# Editing a minibinder against a P-II family nitrogen regulator

Our target was a P-II family nitrogen regulator from a Planctomycetota bacterium.

Target sequence: MKLVVGIVRPERLEAVKEELARAKVFRLTVSDAQGFAPTDGPGAASAAAAYARAAGGAEPVRKVKLEVAVNEPFVEPTVQAILRGANGGEGASNSSGGDGVVFVLPLDEAVRIRTGERGPEAI

Starting minibinder: MRVFSGVVVKSEDDYYKFRLRDKNGREYTLYMFKKEIPDPFKEGDEVIVIIFFEGNNILEIVVPPKSH

Structure prediction before any mutation:
């Protein structure tokens, strides 16, 4: 079992949901998130220095976090659906390409509260 | 802030697939669009990935350039 976590732009959420539905992935959790975008300087400085500058007054960038618990056969279809939905569309400044990230995390246990089912049957 | 060591498993047209390992040896997979990463990488390259948190949220992911 894996937990697939996508962090995408809010305007891409509907496209991502459509792609997930095409992949037969209907169960997901969506939450609001805030990204932190430091200045557009050359990405030279240490990550710690960039973070310190941003914390001093940078504007938060709104993001959406998607969480999908899937059994192994659905991992790749889920990942590709998120990548496809996050890629393209009307972005800022007519830039091509996608924005966002997808994590695939190990999921050691899942328990369905209603039934007490554990593991693959719970999700 | 957490730091991961990893390797480029796949380089697609628009994104990389990374295999990451934390300090405890637990493995993770990260997919990241190439426009997020200023320097080019190829399959088999070793990488460092730095993830910044605010509470339970991921704020920023940095892939430092290759040191040579």
């Amino acid at each position: 079992m894996k937990l697939v976590v996508g962090i995408v732009r809010p305007e891409r959420l509907e496209a991502v949901k459509e792609e997930l539905a095409r992949a037969k992935v209907f169960r997901l959790t969506v939450s609001d998130a805030q990204g932190f975008a430091p200045t557009d300087g050359p990405g030279a400085a240490s990550a710690a220095a960039a973070y310190a500058r941003a914390a001093g007054g940078a504007e938060p960038v709104r993001k959406v976090k998607l969480e999908v618990a899937v059994n192994e056969p659905f991992v790749e279809p889920t990942v590709q659906a998120i990548l496809r939905g996050a890629n393209g569309g009307e972005g800022a400044s007519n830039s091509s390409g996608g924005d966002g990230v997808v994590f695939v995390l190990p999921l050691d246990e899942a328990v369905r509260i209603r039934t007490g089912e554990r593991g693959p049957e719970a999700i | 802030m957490r730091v991961f060591s990893g390797v480029v498993v796949k380089s697609e047209d628009d994104y990389y697939k990374f295999r990451l390992r934390d300090k405890n040896g637990r493995e993770y997979t990260l997919y990241m669009f190439k426009k997020e990463i200023p320097d080019p990488f190829k399959e088999g390259d070793e990488v460092i990935v730095i993830i910044f948190f605010e509470g339970n949220n991921i704020l920023e992911i940095v892939v430092p350039p290759k040191s040579h």

Every structure and outcome here came from a computer prediction, and none from a measurement at the bench.

## 1. P64→E

We began in the binder's fifth strand with P64→E. The proline there had no steady contact with the target.

The calculation favored this candidate, and it became the parent. E64 formed a hydrogen bond to the backbone of target A47, and nearby, binder E60 gained a salt bridge with target R53. Proline has no polar side chain and constrains the backbone, so glutamate probably offered both a hydrogen-bonding group and some freedom for the strand to settle.

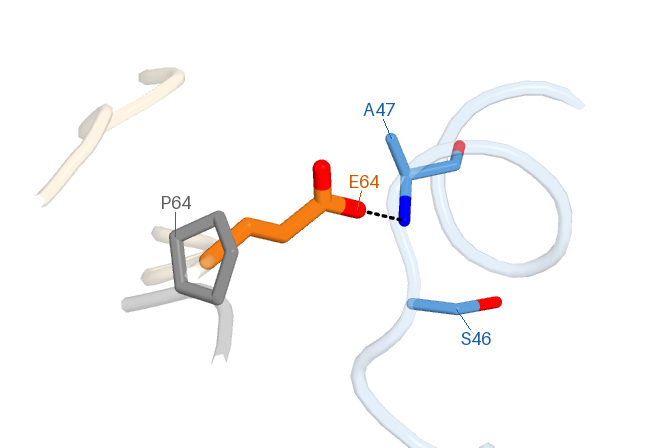
P64→E beside target S46 and A47, with the old side chain in gray, the new one in orange and target residues in blue. Dashes in these pictures mark polar contacts in a single prediction; the discussion ignores those that don't recur across predictions.

## 2. T29→I

Next came T29→I, in the third strand. The threonine packed against target V104 and shared a backbone hydrogen bond with it.

Predicted affinity was about the same, so the parent stayed. Isoleucine kept both interactions. A backbone bond needs no particular side chain, and both residues are β-branched and comfortable in strands, which may explain the tie.

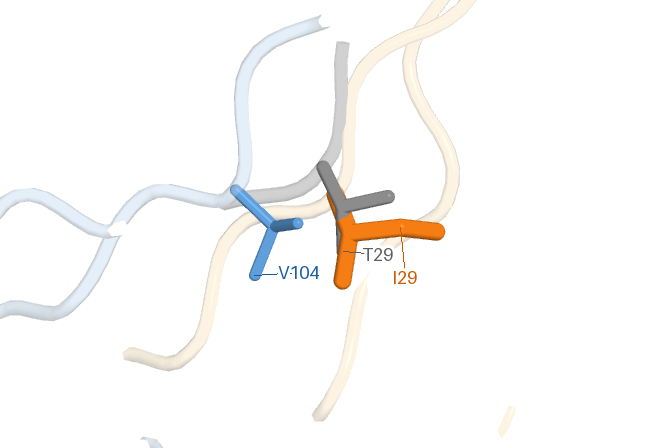
T29→I next to target V104.

## 3. I51→F

In the fourth strand, binder I51 rested against target F103. The edit I51→F put an aromatic ring in its place.

This candidate scored below the parent and was dropped. F51 still touched F103, so the contacts alone did not explain the decline. Perhaps the broad, rigid ring fitted the space less comfortably than isoleucine.

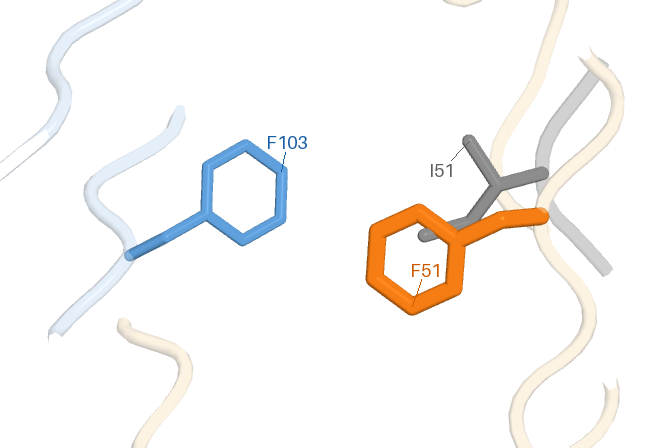
I51→F next to target F103.

## 4. K35→I and I58→V

Here we had K35→I in a loop and I58→V in the fifth strand. The lysine lay against target G98 and D99, forming a salt bridge with the latter, while I58 packed on target I7 and F103.

The pair was disfavored by the calculation, and neither edit was kept. I35 touched target P38 instead, and the shorter V58 reached only I7. Binder E36 also lost its hydrogen bond to the target's G100 backbone and moved away from the like-charged D99, while binder P38 left target A45. A rearranged loop or thinner packing on F103 could have been responsible; we could not separate them.

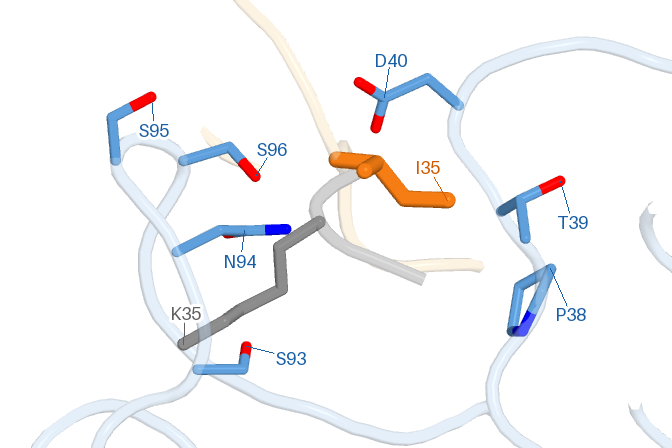
K35→I with target P38, T39, D40 and the stretch from S93 to S96.

## 5. Y15→R

Binder Y15, in the second strand, hydrogen-bonded to Q80 and packed on L83, both in a target helix. This candidate carried Y15→R.

Predicted affinity was far lower, and we kept the tyrosine. Arginine still touched L83 but lost the bond to Q80. The changes spread: binder Y31 lost its hydrogen bond to target E76 and its contact with V104, and binder I58 left target I7. The tyrosine's firm ring and hydroxyl apparently supported this region in a way that a flexible, charged chain could not.

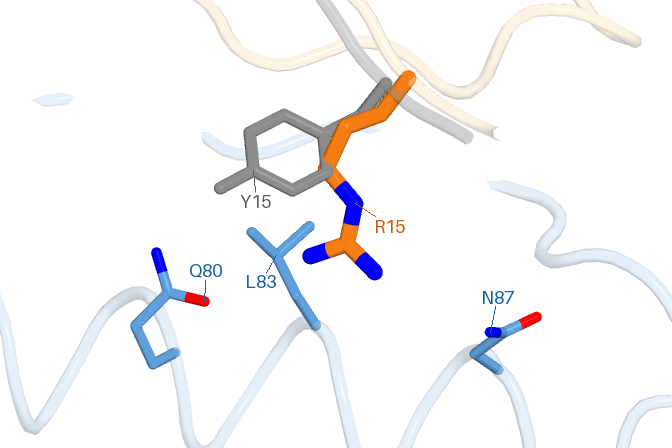
Y15→R near target Q80, L83 and N87.

## 6. L30→F

Back in the third strand, L30→F enlarged a side chain that packed on target F103.

The calculation disfavored it, leaving the parent in place. F30 touched target V101 as well as F103, but binder I61 lost F103 and binder Y31 lost target V104. The ring seemed to win its extra contact by displacing its neighbors.

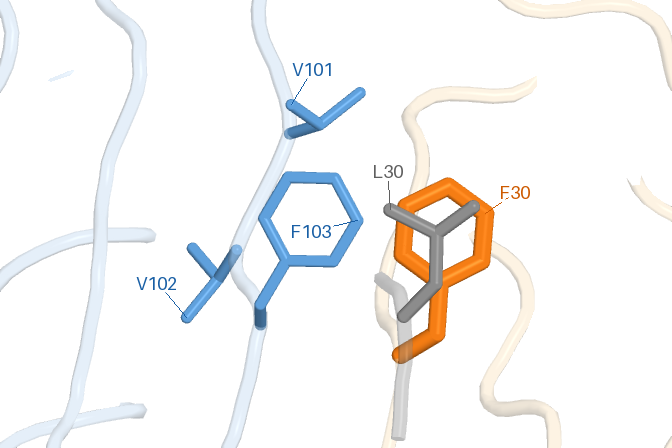
L30→F against target V101, V102 and F103.

## 7. K35→N

We returned to the binder's loop with K35→N, replacing the lysine that touched target G98 and formed a salt bridge with D99.

This candidate scored above the parent and took its place. N35 hydrogen-bonded to target S95 and the backbone of G98, and binder F33 gained a backbone hydrogen bond with target G100. So the salt bridge was dispensable. A short amide, able to donate and accept hydrogen bonds, probably suited this glycine-rich target loop and its exposed backbone.

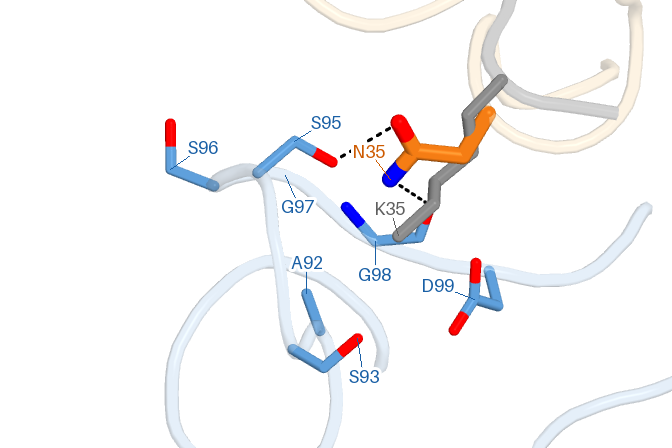
K35→N with target A92, S93 and the stretch from S95 to D99.

## 8. R26→K

R26→K exchanged one positive residue for another in the third strand. In the parent, the arginine formed a salt bridge with target D108.

The calculation had no real preference, and R26 stayed. Lysine gave up the bridge and rested on target P106. Either that contact compensated, or the bridge had contributed little.

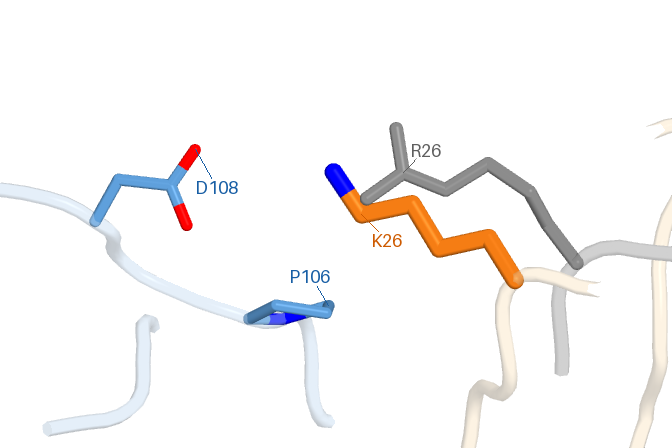
R26→K near target P106 and D108.

## 9. Y31→W and N35→Y

This candidate combined Y31→W with N35→Y. Binder Y31, in the third strand, packed on target V79, L83 and V102, hydrogen-bonded to E76, and paired its backbone with V102. In the loop, N35 bonded to target S95 and G98.

It scored far below the parent and was discarded. The model could not place the binder with confidence, so there were no new contacts to trust. Tryptophan lacks tyrosine's hydroxyl, and both edits added bulk. Either might have spoiled the fit.

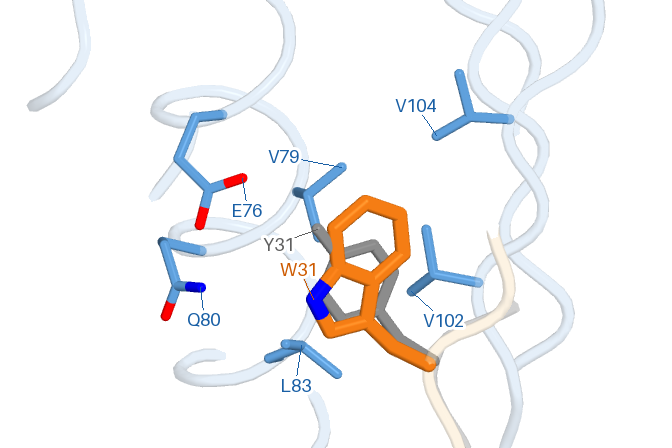
Y31→W with target E76, V79, Q80, L83, V102 and V104.

## 10. L30→F and I50→V

Now L30→F came together with I50→V, in the fourth strand. The leucine had packed on target F103, and the isoleucine on target A47.

Predicted affinity was lower, so neither went forward. F30 again touched V101 and F103, while V50 made no steady contact. Binder N57 gained packing and a hydrogen bond with target Q34, but binder N56 lost a hydrogen bond to target K65. Since L30→F had been disfavored alone, it may have accounted for this result, leaving the valine's effect uncertain.

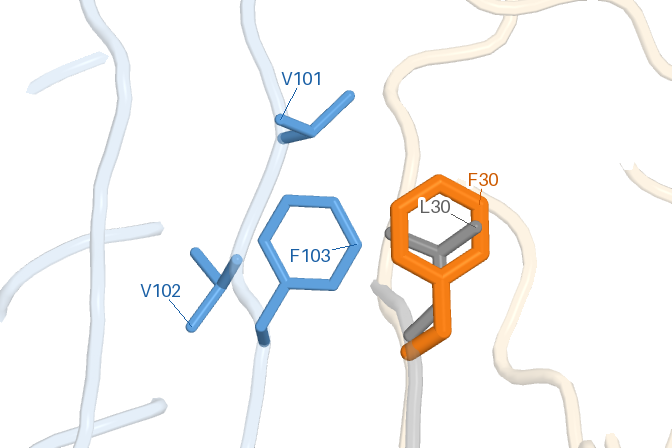
L30→F beside target V101, V102 and F103.

## 11. R19→N and I50→Y

The next pair was R19→N and I50→Y. Binder R19, in the second strand, had no lasting contact with the target, while I50 touched target A47.

The calculation favored the pair, and both edits entered the parent. N19 made no steady contact either, and Y50 still packed on A47. The gains appeared elsewhere: binder E36 formed a backbone hydrogen bond with target G43, and binder P38 packed on target P42 and G43. The larger tyrosine may have helped seat that target loop, but neither edit was tried alone, so the credit belonged to the pair.

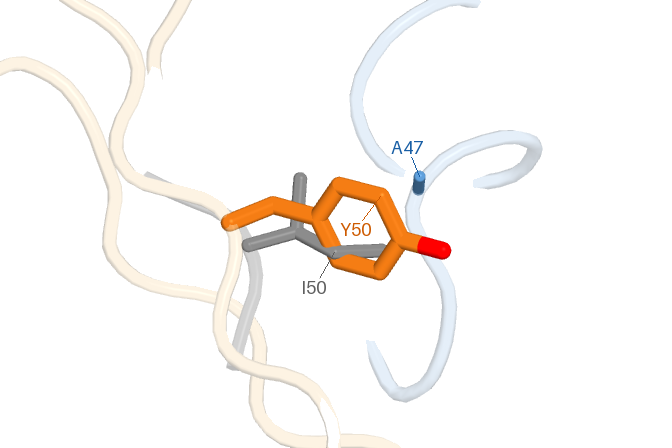
I50→Y next to target A47.

## 12. R2→L and I37→V

Here R2→L, in the first strand, accompanied I37→V, in a loop. The arginine had no steady target contact, and the isoleucine only grazed target P42.

The candidate scored level with the parent, which we retained. L2 stayed clear of the target, and V37 brushed P42 as before. Neither position appeared to carry much of the interface.

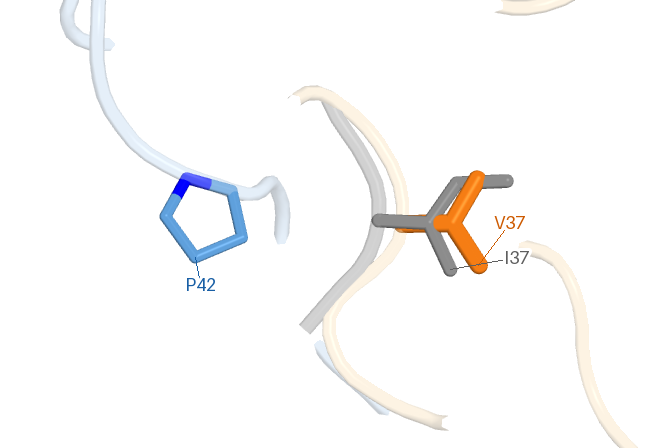
I37→V near target P42.

## 13. I37→V and E54→K

I37→V appeared again, this time with E54→K in the fourth strand. I37 lay just within reach of target P42, and E54 made no consistent contact.

Predicted affinity hardly moved, and both edits were set aside. V37 still skimmed P42, and K54 made only glancing contact with target F36. The charge reversal probably mattered little because neither residue had a charged partner on the target.

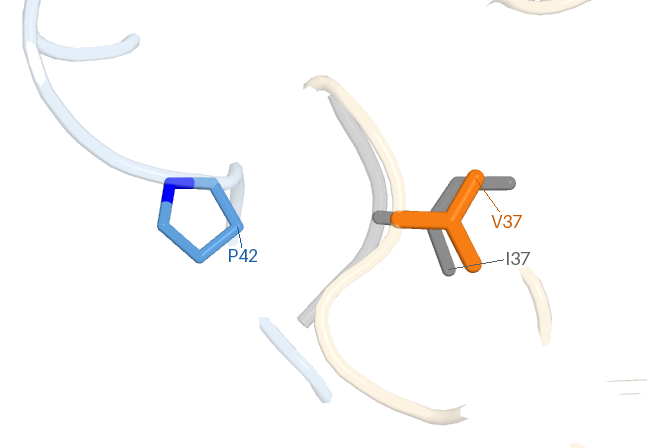
I37→V beside target P42.

## 14. N56→D

N56→D placed a negative charge in a binder loop, where the asparagine lightly touched target K65.

The calculation was indifferent, so the parent stood. D56 remained only marginally in contact with K65, and no salt bridge appeared. Having an opposite charge nearby was evidently not enough.

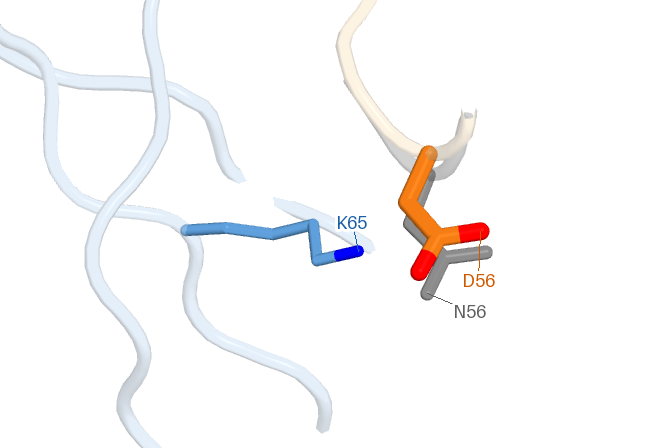
N56→D near target K65.

## 15. T29→I

We then revisited T29→I in the updated parent, where the threonine still packed on target V104 and paired with its backbone.

Once more the two scored about equally, and threonine stayed. Isoleucine preserved both interactions, reinforcing the idea that backbone pairing mattered more here than side-chain polarity.

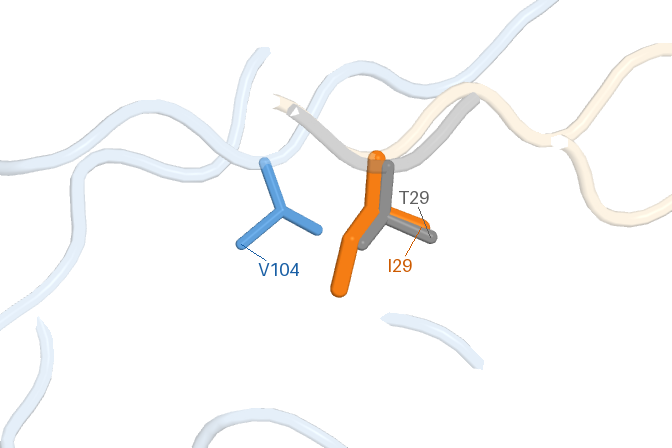
T29→I against target V104.

## 16. P38→E and I61→F

This candidate joined P38→E with I61→F. The binder's loop proline lay along target P42, G43, A44 and A45, while I61, in the fifth strand, packed on target V101 and F103.

The calculation strongly disfavored it, and both edits were dropped. E38 only brushed P42 and G43. F61 kept V101 but lost F103, and binder L30 picked up V101. Binder N35 and E36 lost their hydrogen bonds to target G98 and G43, respectively, and E36 drew away from target D99. A charge against an uncharged loop, a ring in crowded packing, or both could have shifted the binder.

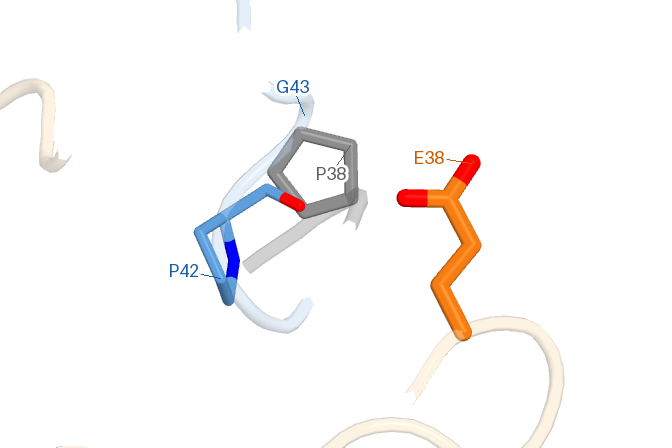
P38→E near target P42 and G43, with the old binder superimposed on the new pose.

## 17. P38→A

P38→A changed that same proline on its own, at its contact with the target stretch from P42 to A45.

Predicted affinity was essentially unchanged, and we kept the proline. Alanine touched only A45, while binder N35 regained a hydrogen bond to target S95. Proline's broader packing therefore seemed dispensable. That cast some suspicion on I61→F in the previous candidate, although tolerating alanine did not imply tolerating glutamate.

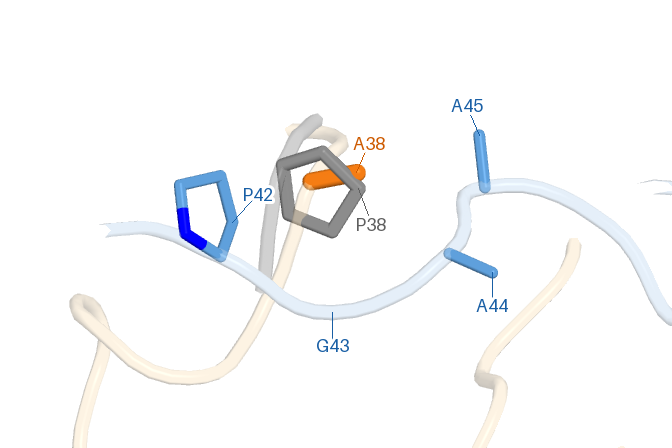
P38→A with target P42, G43, A44 and A45.

## 18. R26→Q

R26→Q removed a positive charge from the third strand. In this parent, the arginine no longer had a steady contact with the target.

The candidate scored neither above nor below the parent to any real degree, and was not adopted. Glutamine rested on target P106, as lysine had. Charge seemed to matter little at this position.

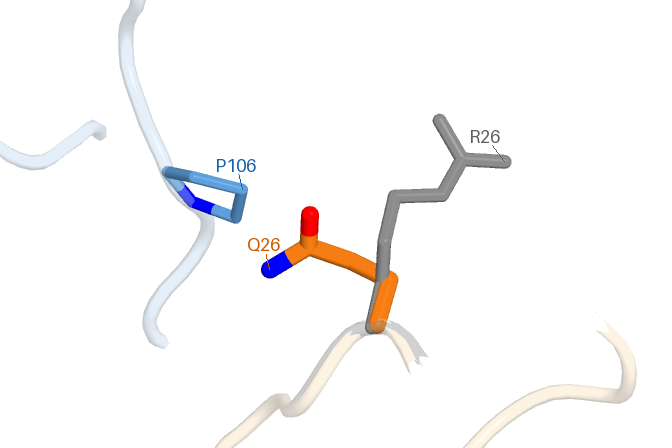
R26→Q next to target P106.

## What this target wants from a binder

The best design was candidate 11, carrying P64→E, K35→N, R19→N and I50→Y. Its predicted affinity was far higher than that of the starting design, and its interface was modelled with confidence.

Final minibinder: MRVFSGVVVKSEDDYYKFNLRDKNGREYTLYMFKNEIPDPFKEGDEVIVYIFFEGNNILEIVVEPKSH

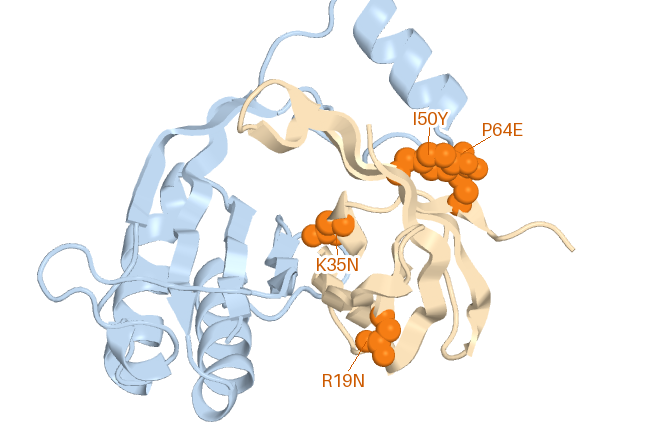
The whole final complex, with the target in pale blue, the binder in pale orange and the side chains that differ from the start as orange spheres.

The predictions favored keeping the binder's third strand paired with the target, through the backbones of T29, Y31 and F33 with target V104, V102 and G100. Around target F103, they preferred the aliphatic side chains of binder L30, I51, I58 and I61. Phenylalanine was disfavored at positions 30 and 51, as were the pairs containing I61→F or I58→V.

Against the target helix bearing E76, Q80 and L83, binder Y15 and Y31 supplied both rings for packing and hydroxyls for hydrogen bonds. The evidence was clearest for Y15, since Y31 was changed only in a pair. Binder F33 also packed there but was never varied.

Along the target's loops, the calculation favored polar groups that could reach the backbone: asparagine at binder position 35 and glutamate at 64. Tyrosine at 50 was favored together with asparagine at 19. Binder positions 26, 29, 38 and 56 tolerated the single edits tried, and positions 2, 37 and 54 tolerated theirs in pairs.

Above all, the predictions argued against crowding target F103 with larger rings, trading binder Y15 for arginine, or counting on a peripheral charge to improve the design.